# Refining a minibinder against molybdopterin synthase

The target was the catalytic subunit of molybdopterin synthase from Pseudomonadota, and the starting design was a 65-residue minibinder.

Target: MTRVSVQQSDFDPGAELAALTDGRTDIGAAVSFVGLVRDIHGGDTVSALTLDHYPGMTERELEKIADEAGHRWKLDGIRIVHRFGRMEPGERIVLVIALSAHRRDAFEACDFVMDFLKTRAPFWKREETQNGEKWVSAKASDDADADRWNS

Starting binder: EKKFKFKLVKKGDNYIVNVFAGGQKMRVWISDDKKEVERAYKILKKIDFKSFDELKKKVIEIWEQ

All structures and effects on binding described here came from computer prediction, and none was measured.

## The site

The target offered two strand tryptophans, W124 and W135, a loop carrying Y54 and P55, and a helix bearing M57, R60, E61 and K64. The binder's third strand ran past the tryptophans and target T119 and R120 toward that helix. Its second helix lay against target W124 and the Y54 loop.

## Strand 3 and helix 2

The first mutant, V28A+I30E, changed two strand 3 residues. Binder V28 rested on target W124, while I30 lay against target E61 and R120 and hydrogen-bonded through its backbone to target R60. Introducing the pair lowered predicted affinity, and the starting design remained the current lead. No reliable binding arrangement emerged. A carboxylate beside target E61 may have been repelled, though the smaller alanine could also have contributed.

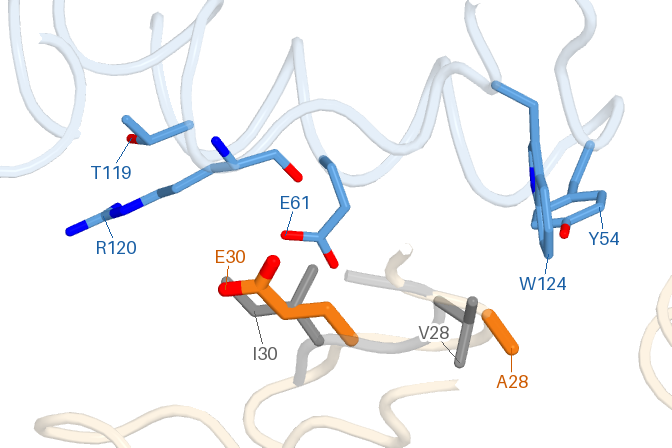
V28A+I30E near target Y54, E61, R120 and W124, with old side chains in gray, new ones in orange and target residues in blue. The close-ups each come from a single predicted structure, whose polar contacts are dashed; the text follows the consensus of the predictions, so the two can differ.

K56H replaced a helix 2 lysine that touched target W124 and formed a salt bridge with target D52, but also sat near the positive target R126. In silico it looked like an upgrade, and it became the current lead. Histidine kept contact with target D52 and W124, added Y54 and hydrogen-bonded to the H53 backbone. A mostly neutral ring probably suited these aromatic neighbors and eased repulsion, outweighing the salt bridges lost here and between binder R27 and target D143.

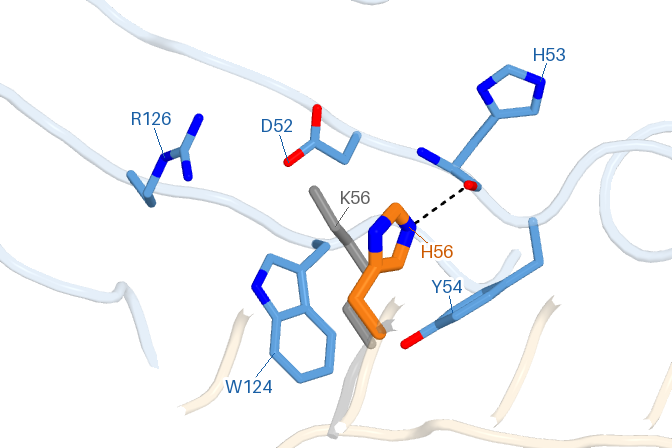
K56H with target D52, H53, Y54, W124 and R126.

N14Y+F52W enlarged a strand 2 asparagine that grazed target K64 and R120, and a helix 2 phenylalanine that touched both target tryptophans. The predicted call was reduced binding. Binder Y14 reached target R120, but W52 held only target W135, and binder I30 lost its hold on target R60 and E61. The extra bulk may have shifted the binder.

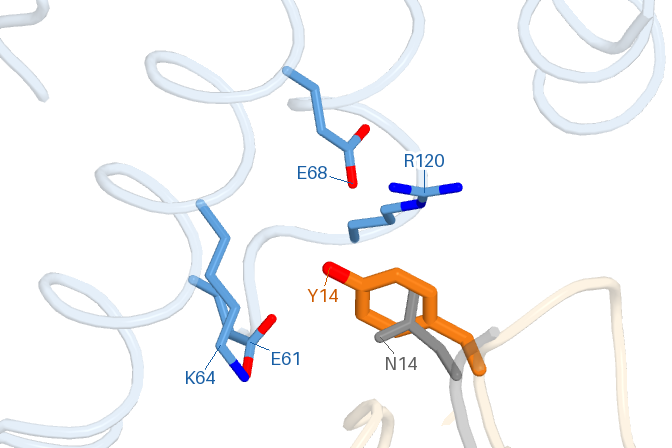
N14Y with target E61, K64, R120 and E68.

I30P+E36A+I60M altered the isoleucine beside target E61, R120 and P122, a helix 1 glutamate paired with target R60, and a helix 2 isoleucine on target P55. Built into the current lead, these substitutions loosened modelled binding. Binder P30 touched target M57 and P122, M60 moved to target Y54, and A36 made no lasting contact. Both the backbone bond and the salt bridge to target R60 disappeared, a plausible cost.

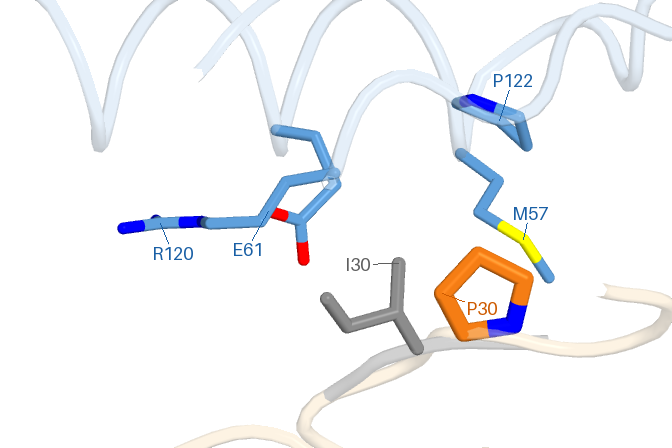
I30P with target M57, E61, R120 and P122.

M26L+W29Y changed two strand 3 residues, the methionine across both target tryptophans and the tryptophan on target M57. The prediction flagged affinity as sharply down. The binder found no convincing placement, so there were no contacts to show which substitution mattered.

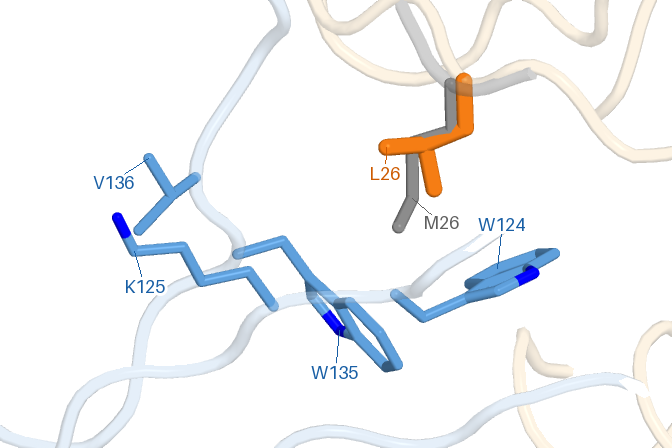
M26L with target W124, K125, W135 and V136.

L55E+I60K put charges on helix 2, where leucine had met target W124 and isoleucine target P55. This sequence was predicted to bind far more loosely. Binder E55 still touched target W124, while K60 left target P55 for Y54 and a salt bridge with D52. Binder H56 traded its bond to target H53 for bonds to D52 and Y54. The new polar contacts probably could not repay the cost of pressing charges against aromatic rings.

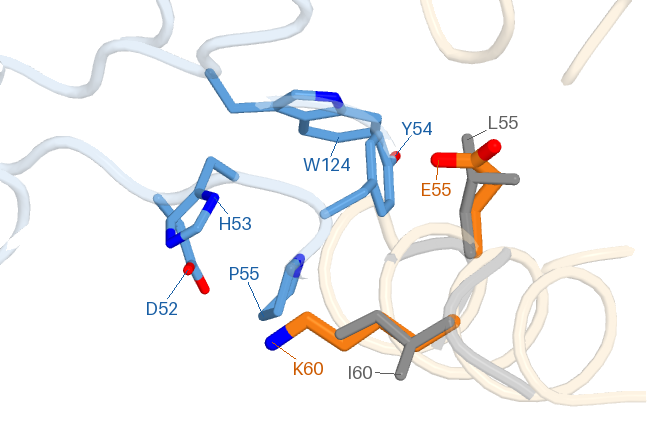
L55E+I60K with target D52, H53, Y54, P55 and W124.

## The margins of the interface

N14K+S31Y changed two lightly engaged residues: N14 brushed target K64 and R120, and S31, on strand 3, brushed target R60 and K64. Together they greatly lowered predicted affinity, leaving no dependable model of the complex. Lysine may have been repelled by this positive patch, or tyrosine may have crowded it.

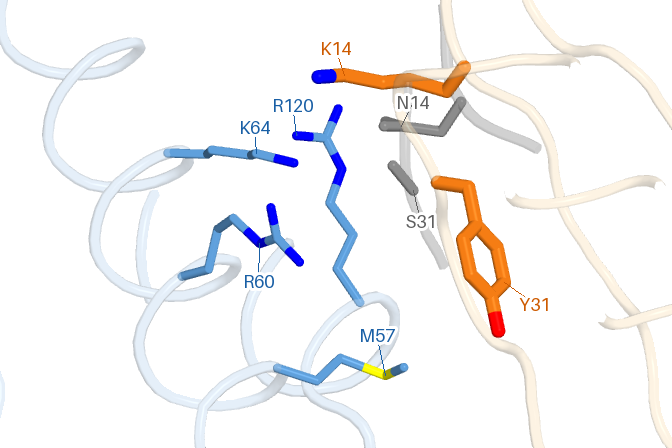
N14K+S31Y with target M57, R60, K64 and R120.

In K25I+W63Y, the strand 3 lysine had bonded to target S137 through its backbone. The helix 2 tryptophan had bonded to the target P55 backbone and covered G56, M57 and R60. Computationally, this looked like a downgrade. Binder I25 kept its backbone bond and added one to target A138, but Y63 retained only target G56 and M57, and binder R27 slipped off target T119. Either loss might have mattered.

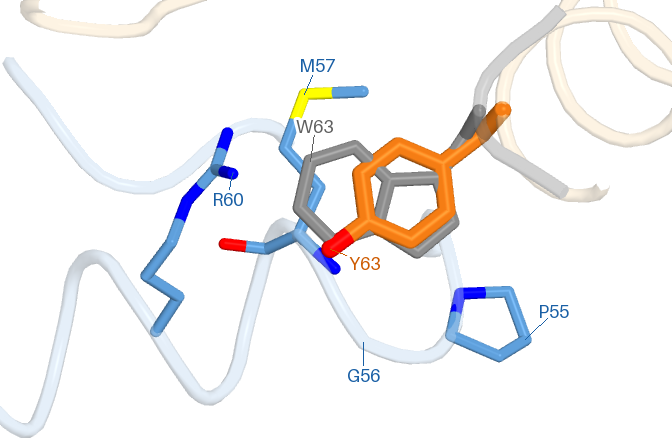
W63Y with target P55, G56, M57 and R60.

K25R+E36Q changed the same lysine, along with the glutamate paired with target R60. The predicted call was much weaker binding. Binder R25 gained a salt bridge to target D143 and a backbone bond to A138, but Q36 merely skimmed target M57. Binder I30 also lost its bond to target R60. As in the mutant containing E36A, releasing that arginine was a likely cost.

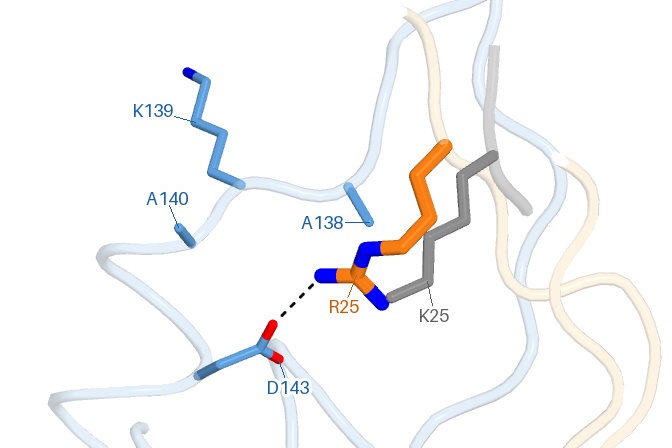
K25R with target A138, K139, A140 and D143.

## The strand beside target W135

Q24I+M26L changed a strand 3 glutamine that touched target W135 and bonded to the S137 backbone, plus the methionine spanning both target tryptophans. Added to the current lead, the pair tightened modelled binding and was carried forward. Binder I24 nestled against target W135 and S137, and L26 against target W124. A branched hydrocarbon probably covered the W135 ring better than an amide had.

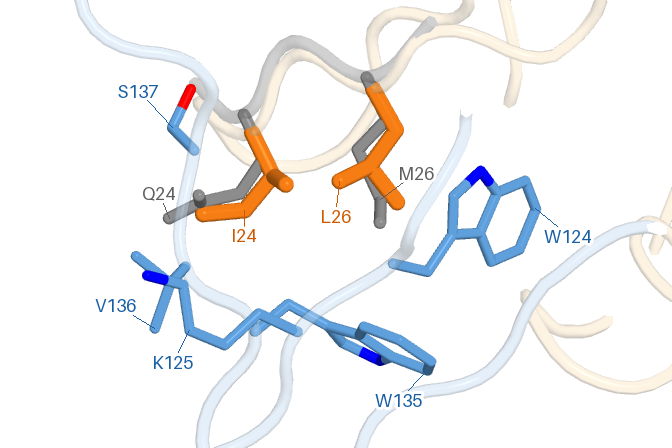
Q24I+M26L with target W124, K125, W135, V136 and S137.

I24Q alone then swapped that isoleucine, on target W135 and S137, back to glutamine. Predicted affinity fell steeply. Glutamine touched target W135 and bonded to its backbone, but binder K25 lost its backbone bond to target A138. This isolated position 24: with L26 present, nonpolar packing there appeared more valuable than a side-chain hydrogen bond.

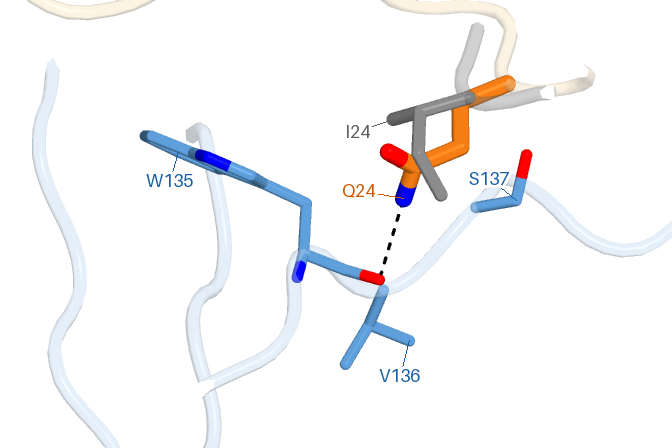
I24Q with target W135, V136 and S137.

## The center of the interface

W29Y+L55Y+V59M changed the binder residues resting on target M57, W124 and Y54, respectively. The resulting sequence was expected to bind far more loosely, and it had no trustworthy docked position. Two larger side chains on helix 2 may have overfilled the interface, although W29Y could have shared the blame.

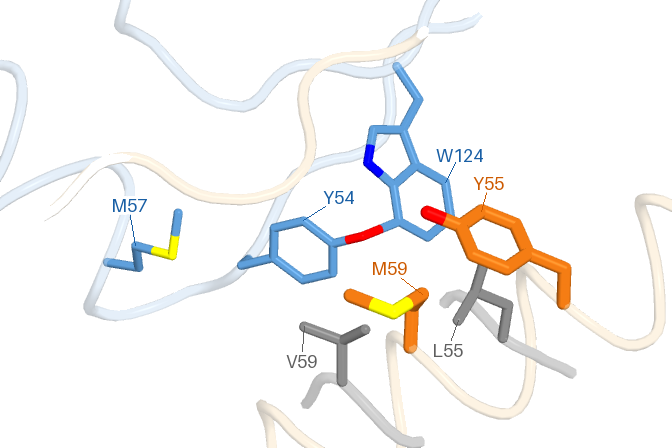
L55Y+V59M with target Y54, M57 and W124.

I16Y+V28A combined a strand 2 position lacking stable target contact with the valine on target W124. Introducing both raised predicted affinity, making this the current lead. Binder Y16 only grazed target T119 and R120, and A28 only grazed target Y54, M57 and W124. Binder I30 gained target P122, while bonds to target D143 and T119 were lost, so the contacts did not clearly explain the gain. Alanine's acceptance here cast suspicion on I30E in the first mutant, though the backgrounds differed.

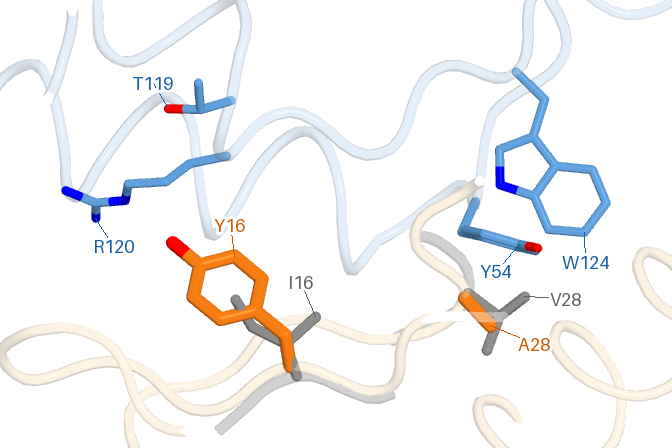
I16Y+V28A with target Y54, T119, R120 and W124.

N18F+R27Q+W63Y came next. Binder N18, on strand 2, had no regular target partner. R27 touched target T119, paired with D143 and bonded through its backbone to W124, while W63 lay along target P55, G56, M57 and R60. In silico this was an upgrade, and all three were kept. Binder Q27 preserved the backbone bond, touched target P122 and hydrogen-bonded to the T119 and R120 backbones. F18 stayed clear of the target, and Y63 again covered only target G56 and M57. The glutamine's bonds were the likeliest benefit, though it was not tested alone.

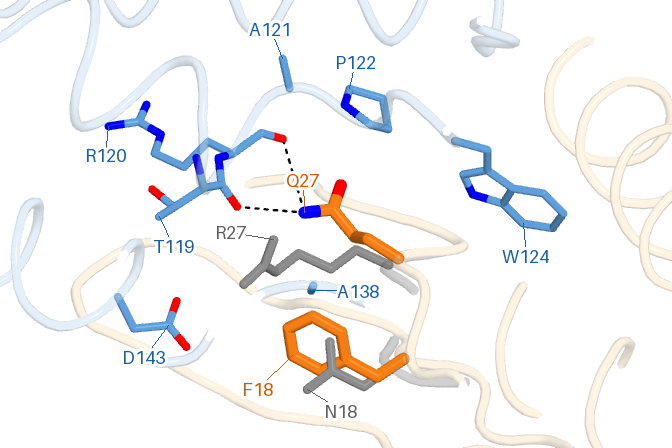
N18F+R27Q with target T119, R120, P122, W124 and D143.

Q27I+W29Y replaced that glutamine, bonded to target T119 and R120, and the tryptophan on target M57. The predicted call was reduced binding. Binder Y29 still touched target M57, and I27 leaned on target R120 and P122. Isoleucine has no polar side-chain group, so the missing hydrogen bonds were a plausible cause.

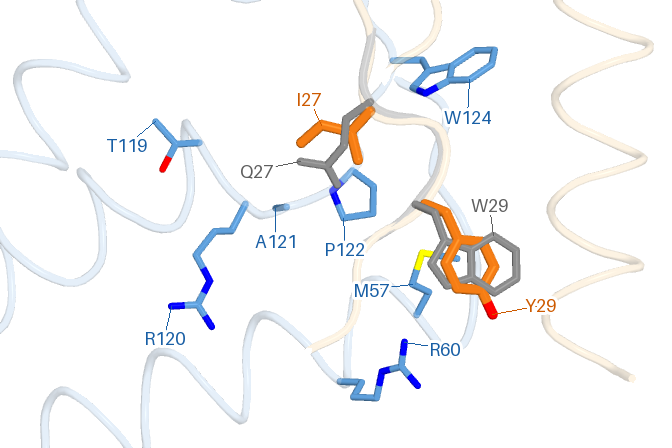
Q27I+W29Y with target M57, T119, R120, P122 and W124.

L26Y+S31W enlarged the leucine, by now touching both target tryptophans, and the serine skimming target R60. Placed in the current lead, the pair greatly loosened modelled binding. No credible complex formed, perhaps because one or both rings lacked room.

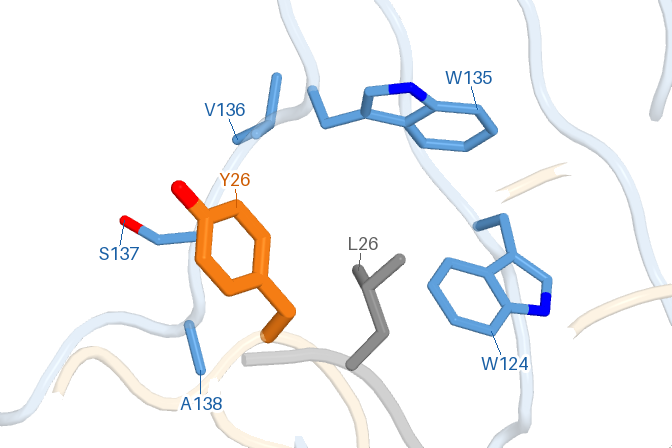
L26Y with target W124, W135, V136, S137 and A138.

## What the target wants

The best design carried I16Y+N18F+Q24I+M26L+R27Q+V28A+K56H+W63Y. It was predicted to bind far better than the starting design, with a confidently modelled interface.

Final binder: EKKFKFKLVKKGDNYYVFVFAGGIKLQAWISDDKKEVERAYKILKKIDFKSFDELHKKVIEIYEQ

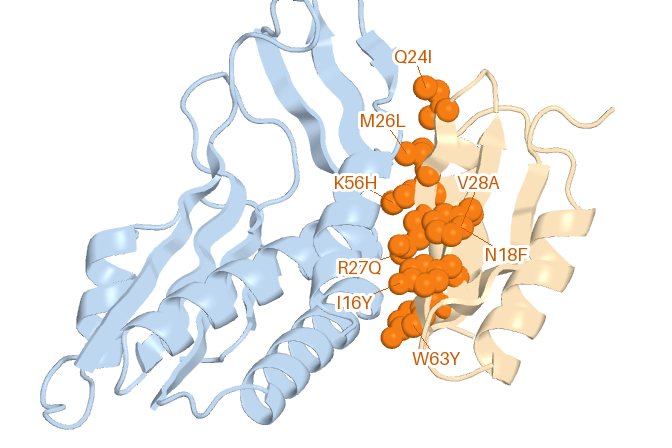
The final complex, with the target in pale blue, the binder in pale orange and side chains that differ from the start as orange spheres.

The predictions favored nonpolar cover for target W124 and W135, supplied by binder I24, L26, F52 and L55. Along the target's Y54 loop, they favored histidine at binder position 56, with compact V59 and I60 beside it. Single substitutions directly supported only I24 and H56, so the other preferences remained inferences.

Polar groups suited specific partners: binder Q27 for the target T119 and R120 backbones, and binder E36 and the I30 backbone for target R60. Binder W29 was worth keeping on target M57, since every mutant with tyrosine there was predicted to bind worse.

The predictions argued against charges at binder positions 30, 55 and 60, proline at 30, removing the acid at 36, and larger rings at 26, 31, 52 and 55. A new salt bridge was no guarantee of better predicted binding when packing or backbone hydrogen bonds were lost along the way.